The binder covered a patch made mostly of beta strands, with adjoining loops, on a DUF3617 family protein from Pseudovibrio. The surface mixed aliphatic and aromatic side chains with glutamines, glycines and charged residues.

Target sequence: MKLRQTTFMCMFFSTFAFLVSAAQAQTACEVRKSEMAELGDWENPKARLKELSQIEVEGQCLDGQLVVRARAFTSCSPRDCKWGWAPGQLSFSGVLTFRFGGFFKAQHIELRPMGERIQAYVRTENHDPTIPNKTRSYILVRQ

Starting antibody Fv: VH: QITLKESGPTLVKPTQTLTLTCTVSGFSLELYEVHWIRQPPGKALEWLGVIYSFGITLYNAAFMSRLTITKDNSKNQVVLTMNNMDPVDTATYYCARNLYSGSGFAYWGQGTLVTVSS VL: DIQMTQSPSSLSASVGDRVTITCKASQDISDDYAWYQQKPGKAPKLLIYDASKRFTGVPDRFSGSGYGTDFTFTISSLQPEDIATYFCQQYNSFPWTFGQGTKLEIK

Co-folded model of the target and the binder:
Amino acid sequence: MKLRQTTFMCMFFSTFAFLVSAAQAQTACEVRKSEMAELGDWENPKARLKELSQIEVEGQCLDGQLVVRARAFTSCSPRDCKWGWAPGQLSFSGVLTFRFGGFFKAQHIELRPMGERIQAYVRTENHDPTIPNKTRSYILVRQ
Amino acid sequence: QITLKESGPTLVKPTQTLTLTCTVSGFSLELYEVHWIRQPPGKALEWLGVIYSFGITLYNAAFMSRLTITKDNSKNQVVLTMNNMDPVDTATYYCARNLYSGSGFAYWGQGTLVTVSS
Amino acid sequence: DIQMTQSPSSLSASVGDRVTITCKASQDISDDYAWYQQKPGKAPKLLIYDASKRFTGVPDRFSGSGYGTDFTFTISSLQPEDIATYFCQQYNSFPWTFGQGTKLEIK
Repeated sequence: MKLRQTTFMCMFFSTFAFLVSAAQAQTACEVRKSEMAELGDWENPKARLKELSQIEVEGQCLDGQLVVRARAFTSCSPRDCKWGWAPGQLSFSGVLTFRFGGFFKAQHIELRPMGERIQAYVRTENHDPTIPNKTRSYILVRQ
Repeated sequence: QITLKESGPTLVKPTQTLTLTCTVSGFSLELYEVHWIRQPPGKALEWLGVIYSFGITLYNAAFMSRLTITKDNSKNQVVLTMNNMDPVDTATYYCARNLYSGSGFAYWGQGTLVTVSS
Repeated sequence: DIQMTQSPSSLSASVGDRVTITCKASQDISDDYAWYQQKPGKAPKLLIYDASKRFTGVPDRFSGSGYGTDFTFTISSLQPEDIATYFCQQYNSFPWTFGQGTKLEIK
């Protein structure tokens, strides 16, 4: 008797609950987005030639899921070199990471918020395996 | 030398599943993403999706319900699977690599024409 | 989706002529933009990327300009081997989209 009432109420409630659950998921995603310290436009005010000069980090809630992407720039002459948009991924330790394939190498960026600043660890992997990987660290500020 | 080559069936019946393999050379799938693009005869190119170097996929919403892209890094292969083929899916299918991540496509396969008909 | 509207759809010109093709994006795509050449039965070839940069090996008679929504592709002095269809493409927002093409013929 309870099972029959529960089943009937679940079917009716399931249709209504689906609509409410989707709205709640989207709202929860917007809260998570607003709390994500990595989002925004970051600059290296002391960038020298070939150093990371800027990173733009964007977030968007798609169907209740937070999707993060970034693009990065290095100081070049006459104007900065652009790395195109790449999706973000969380490492097992919860660190936001991005991977960019370049002309001759791949660049891996890890971002760690530090209050009003952000630290960017950039690891370079050359297509030529005889060239050792290199890592540089930068402190960036909001633009 | 960077190369990509599409292989698979050239004729598929409606409702069947298409499987195409892109074999790559001259670059590592651990470092670069690979895209799938198609071109219906006499029409504009349509971007289908991408598989990124660490395995994340992103699909065009128009195809997302029936499209899967996978890869095998050790075999230098990227695989497109598209379910429930329809005659409107008749096109030349290309795999391609960006010049750099998130940029224009500098390296294309030769393409393979897939015809969907009874 | 960002619509790429290309103009003209076809064009006939003489060897040595300056050829101009335009493309308009339905929203701001900054410089995330490319031009391709495609000959019948062949894959597209990248000519211009990031709106104005020539890909390696592309002759300097090919150029591009524009930022935001309005983009121009130019062949400064048309050569016989330039007979092809030319496409614009945006890579600012997913899904990435292409123009319908401009078929270029020599008189």

Binding effects and structures throughout were inferred by computation, and none was observed in an experiment. Binder residues carry H: for the heavy chain or L: for the light chain, target residues have no prefix, and numbering is sequential along each chain. Each step was compared with the parent, the best design up to that point.

## Step 1: H:G102W and L:P95I

H:Gly102 in CDR-H3 only grazed Gly84 and Trp85, while L:Pro95 in CDR-L3 had no stable contact with the target. With H:G102W and L:P95I together, the binder was predicted to bind far more readily, and it became the parent.

The tryptophan lay against Arg69, Trp85 and Pro87, while L:Ile95 still had no lasting partner. The pose shifted: H:Phe54 left Arg99 for Pro87 and Gly88, H:Leu31 reached Arg99, and H:Tyr32 lost Gly101 and Gly102. A large ring filling empty space is a plausible explanation, but neither change was tested alone.

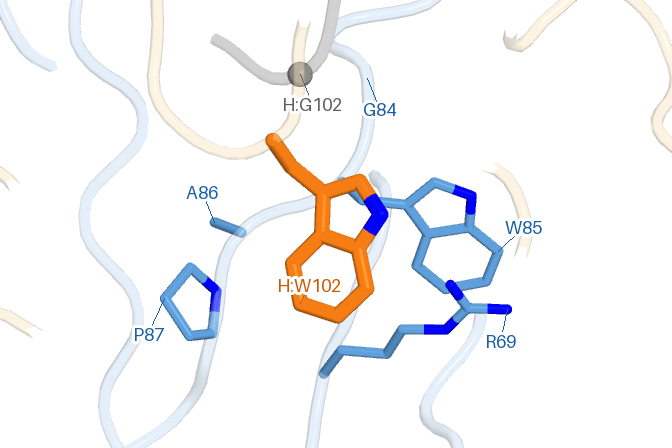
H:G102W near Arg69, Trp85 and Pro87, with the old side chain in gray, the new one in orange and target residues in blue. Only one of the repeated predictions is pictured each time, with dashes for its possible hydrogen bonds; some don't hold up in repeat predictions, and the text doesn't count them.

## Step 2: L:F94Y

L:F94Y added a hydroxyl to the CDR-L3 ring that rested on Gln60, Leu62, Val67, Val68 and Arg69. This variant matched the parent in predicted binding and was not kept.

The tyrosine held all those partners except Val68. Elsewhere, H:Leu58 lost Val67, and L:Asp32 lost a hydrogen bond to Trp85. Keeping the aromatic ring apparently preserved enough of the packing.

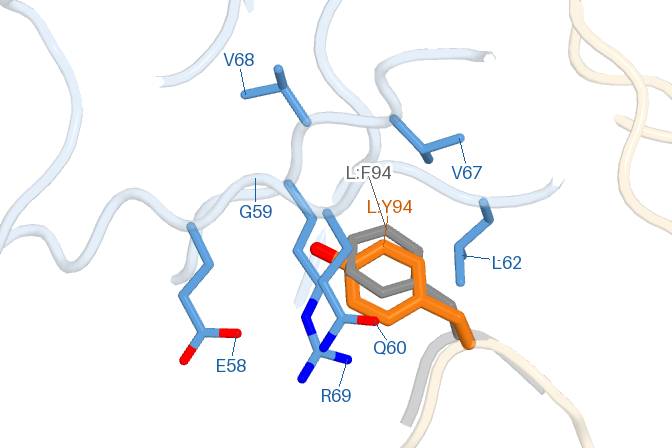
L:F94Y beside Gln60, Leu62, Val67, Val68 and Arg69.

## Step 3: L:S30D

L:S30D put a negative charge in CDR-L1, where serine had brushed Arg71 and Lys82. The binder bearing it outperformed the parent in the predictions, and the change was carried forward.

The aspartate formed a salt bridge with Arg71. Matching this basic patch with another acid probably outweighed the loss of the hydrogen bond between L:Asp32 and Trp85.

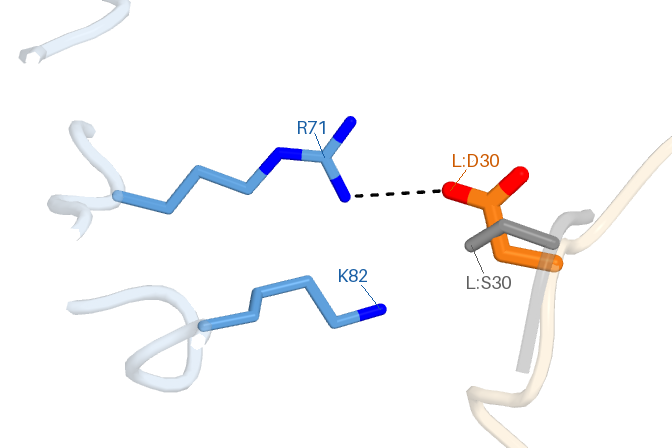
L:S30D beside Arg71 and Lys82.

## Step 4: H:Y32V

H:Y32V shortened a CDR-H1 residue that now made only glancing contact with Arg99. Checked in silico, it looked like a downgrade, so the tyrosine stayed.

The valine had no persistent target contact, and so small a loss hardly explains the result. The ring may have helped support the neighboring loops.

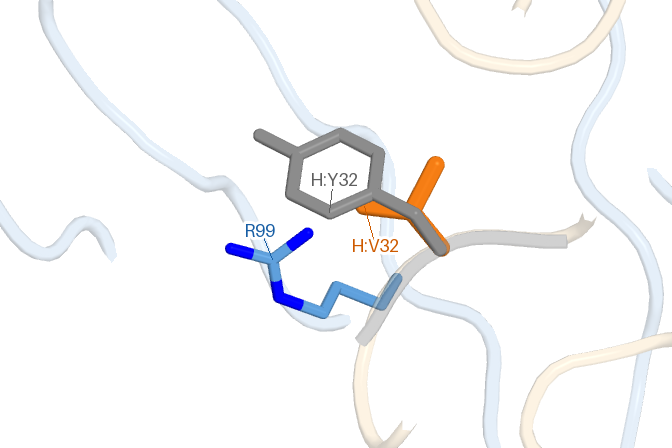
H:Y32V near Arg99.

## Step 5: L:F94L

L:F94L replaced the ring spanning Gln60, Leu62 and Val67 through Arg69 with a branched aliphatic side chain. When this change was made, predicted binding went down sharply, and the parent was retained.

Leucine kept Gln60, Leu62 and Val67 but missed Val68 and Arg69. H:Phe54 also lost Gly88, H:Leu58 lost Leu62, and H:Thr57 lost its backbone hydrogen bond to Gln65, although H:Tyr32 regained its bond to the Gly102 backbone. Hydrophobicity alone seemed insufficient here, and the ring may also have helped seat CDR-H2.

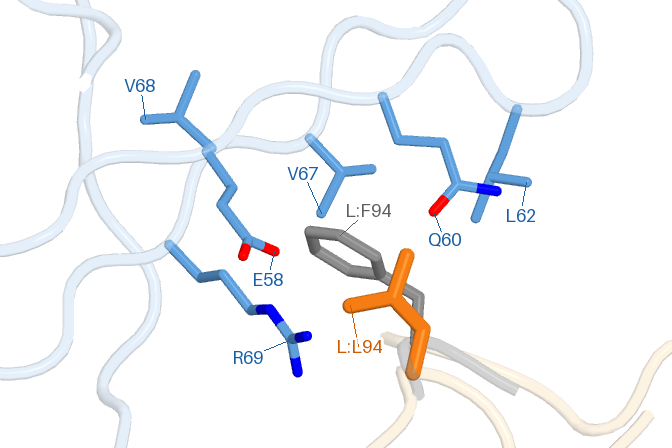
L:F94L among Gln60, Leu62, Val67, Val68 and Arg69.

## Step 6: H:F54V and H:I56A

H:F54V and H:I56A both trimmed CDR-H2, where H:Phe54 covered Pro87, Gly88 and Gln89, and H:Ile56 skimmed Gln65 and Val67. Modelled binding suffered badly, and the pair was dropped.

The valine reached only Gln89, and the alanine made no lasting contact, though L:Asp32 recovered its bond to Trp85. Uncovering Pro87 and Gly88 was a likely cost, but this step could not separate the two changes.

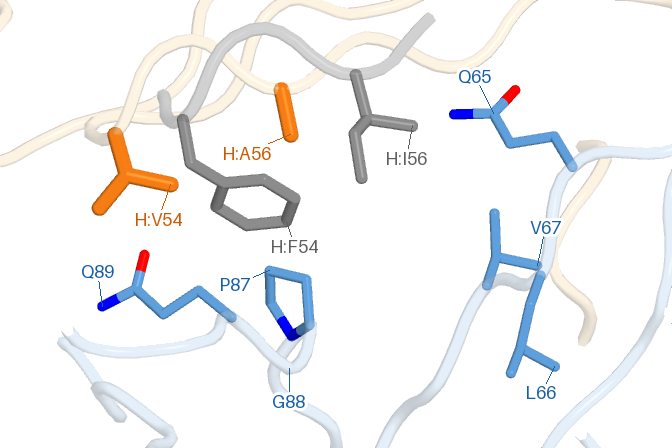
H:F54V and H:I56A with Gln65, Val67, Pro87, Gly88 and Gln89.

## Step 7: H:F54L

H:F54L changed only the ring over Pro87, Gly88 and Gln89. The binder was now predicted to bind far less readily, so the phenylalanine remained.

Like valine, leucine held on to Gln89 alone. A proline ring and the exposed backbone of a glycine offer a good resting place for a flat aromatic face, which a branched side chain probably could not reproduce.

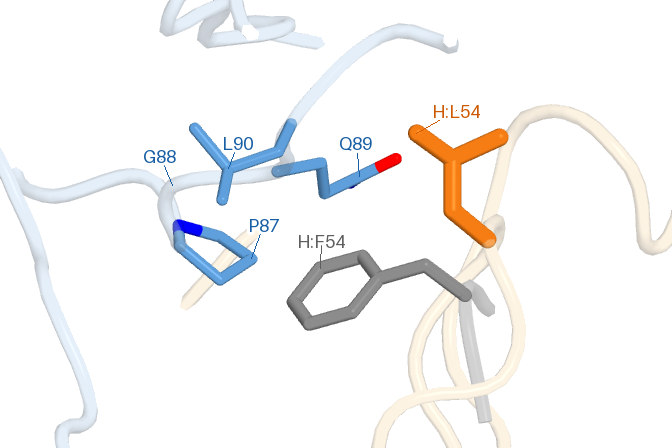
H:F54L beside Pro87, Gly88, Gln89 and Leu90.

## Step 8: H:L58D

H:L58D introduced an acid where a CDR-H2 leucine nestled against Leu62 and Val67. This variant fell far short of the parent in computed binding and was set aside.

The binder adopted a different pose, with the aspartate in a salt bridge to Arg69. Burying a charge against nonpolar side chains is costly, which may have driven the rearrangement. The new salt bridge evidently did not make up for the original fit.

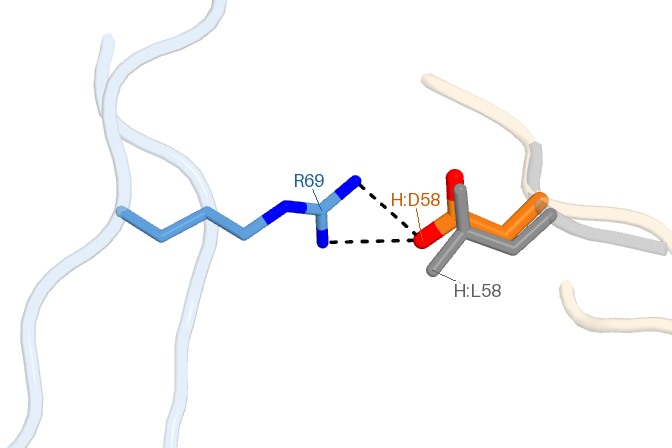
H:L58D near Arg69, with the old binder laid onto the new pose.

## Step 9: H:Y100F

H:Y100F removed the hydroxyl from a CDR-H3 tyrosine that lightly touched Gly101. The binder bearing it was predicted to outperform the parent and took its place.

The phenylalanine settled along Gly101, Gly102 and Phe103. H:Leu99 also gained contact with Phe103, and L:Asp32 again bonded to Trp85. With no hydroxyl needing water or a polar partner, the ring could presumably sit closer to this loop.

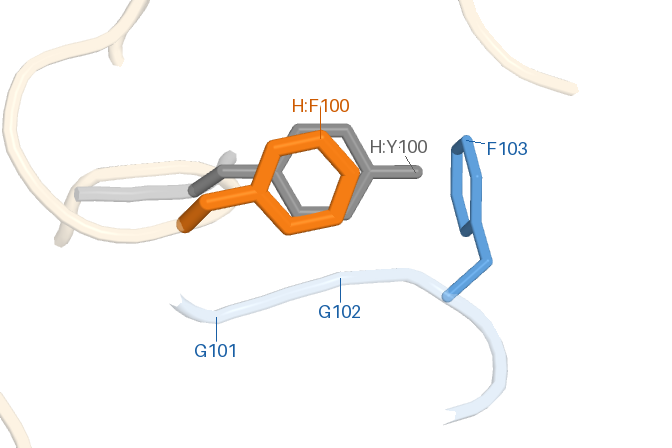
H:Y100F beside Gly101, Gly102 and Phe103.

## Step 10: L:T56V

L:T56V swapped a hydroxyl for a methyl group in CDR-L2, at a residue just within reach of Phe103. In silico it looked like a wash, and it was not adopted.

The valine made fuller contact with Phe103. That may have added little because CDR-H3 already engaged the same residue.

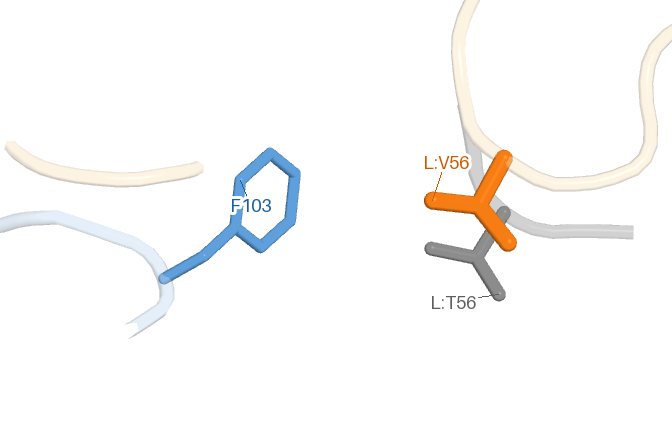
L:T56V near Phe103.

## Step 11: L:Y49F

L:Y49F took the hydroxyl off a framework tyrosine in marginal contact with Phe103. With this change, predicted binding stayed put, and so did the parent.

The phenylalanine had no consistent contact with the target, suggesting that neither the hydroxyl nor the faint touch had contributed much.

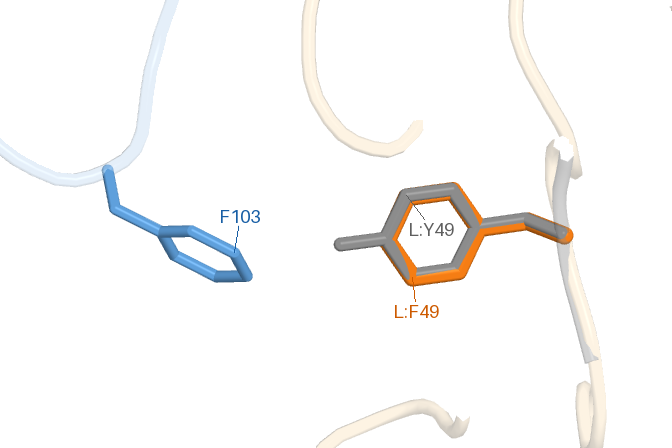
L:Y49F near Phe103.

## Step 12: H:F54M and L:F94Y

H:F54M replaced the ring on Pro87, Gly88 and Gln89, while L:F94Y altered the one on Gln60, Leu62 and Val67 through Arg69. Computed binding suffered, and neither change was kept.

The methionine retained only Gln89 and the tyrosine only Val67, while L:Asp32 lost its bond to Trp85. Since L:F94Y had been neutral on an earlier parent, the methionine was the likelier cause. However, the tyrosine lost more contacts this time and may have shared the blame.

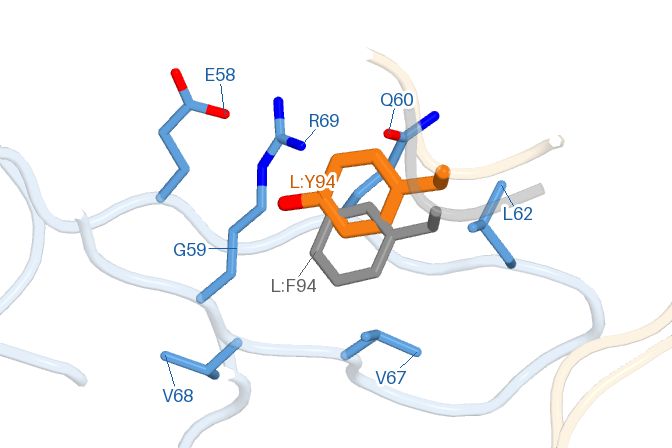
L:F94Y with Gln60, Leu62, Val67, Val68 and Arg69.

## Step 13: L:N92W

L:N92W enlarged a CDR-L3 residue whose backbone formed a hydrogen bond to Arg69. The binder was expected to bind about as before, and the asparagine stayed.

The tryptophan preserved that bond, which needed no particular side chain, and leaned on Arg71 and Trp85. The contacts do not explain why this extra packing brought no gain.

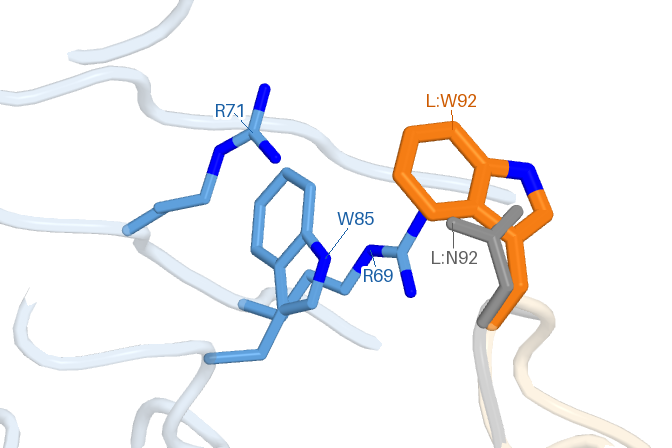
L:N92W beside Arg69, Arg71 and Trp85.

## Step 14: L:F94M

L:F94M put a flexible side chain in place of the ring across Gln60, Leu62 and Val67 through Arg69. This variant underperformed the parent in modelled binding and was discarded.

Methionine kept everything but Val68, and H:Leu31 lost Arg99. Tyrosine had touched the same residues in step 2 without penalty, so the ring's flat, rigid shape probably mattered beyond its reach.

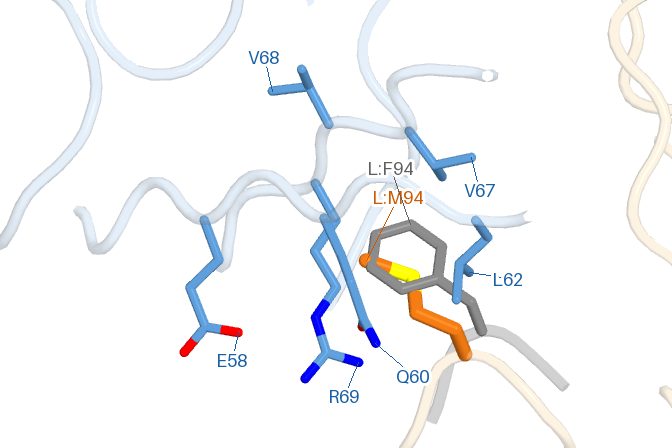
L:F94M among Gln60, Leu62, Val67, Val68 and Arg69.

## Step 15: H:L58F

H:L58F added bulk where leucine met Leu62 and Val67. The binder bearing it was predicted to bind less well than the parent, and the leucine was retained.

The ring kept those partners and added Gln60, while H:Tyr52 gained Val67 and H:Met64 gained Leu62. But L:Phe94 lost Leu62 and Val68, and H:Leu31 lost Arg99. The larger residue seemed to crowd L:Phe94 on their shared patch.

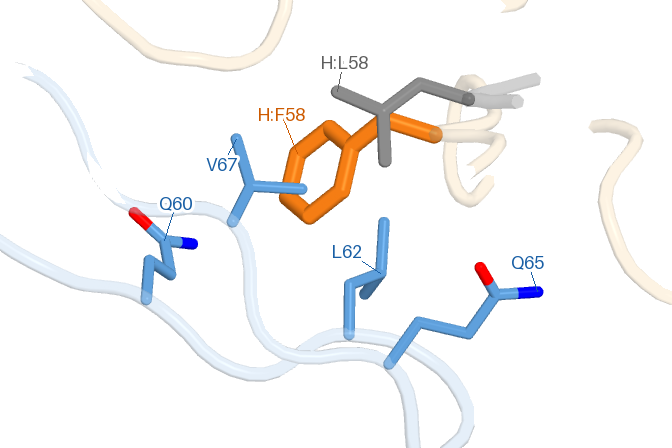
H:L58F beside Gln60, Leu62, Gln65 and Val67.

## What the predictions favor

The best design of the series came from step 9 and carried H:Y100F, H:G102W, L:S30D and L:P95I. Its predicted binding was far better than that of the starting design, and its interface was modelled with confidence.

Final sequence: VH: QITLKESGPTLVKPTQTLTLTCTVSGFSLELYEVHWIRQPPGKALEWLGVIYSFGITLYNAAFMSRLTITKDNSKNQVVLTMNNMDPVDTATYYCARNLFSWSGFAYWGQGTLVTVSS VL: DIQMTQSPSSLSASVGDRVTITCKASQDIDDDYAWYQQKPGKAPKLLIYDASKRFTGVPDRFSGSGYGTDFTFTISSLQPEDIATYFCQQYNSFIWTFGQGTKLEIK

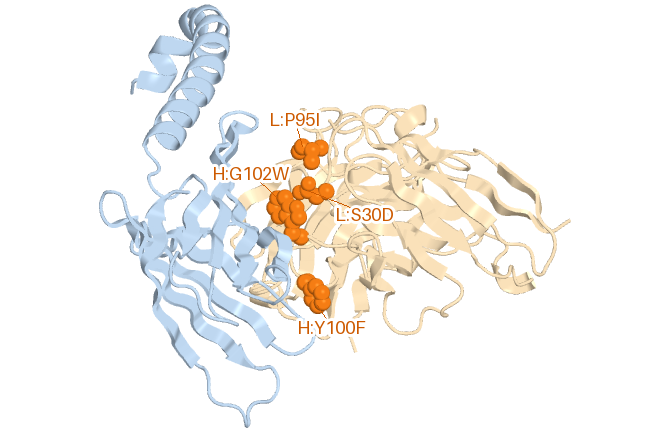
The whole final complex, with the target in pale blue, the binder in pale orange and side chains that differ from the start as orange spheres.

The predictions favor aromatic rings at particular places on this target. H:Phe54 covered Pro87 through Gln89, and L:Phe94 spanned the strands around Leu62 and Val67, where tyrosine was tolerated as a lone change. H:Phe100 suited the Gly101 to Phe103 loop better than tyrosine did. H:Trp102 lay against Arg69, Trp85 and Pro87, although its benefit was only assessed together with L:Ile95.

Around those rings, the predictions favor a medium-sized nonpolar residue, H:Leu58, against Leu62 and Val67. They also favor an acidic CDR-L1, with L:Asp30 paired to Arg71, L:Asp31 paired to Lys82 and L:Asp32 hydrogen-bonded to Trp85.

They argue against nonaromatic replacements for H:Phe54 or L:Phe94, valine in place of H:Tyr32, and an acid or a bulky ring in place of H:Leu58. Extra contact alone was not enough, since the added packing from L:Val56 or L:Trp92 left predicted binding about where it was.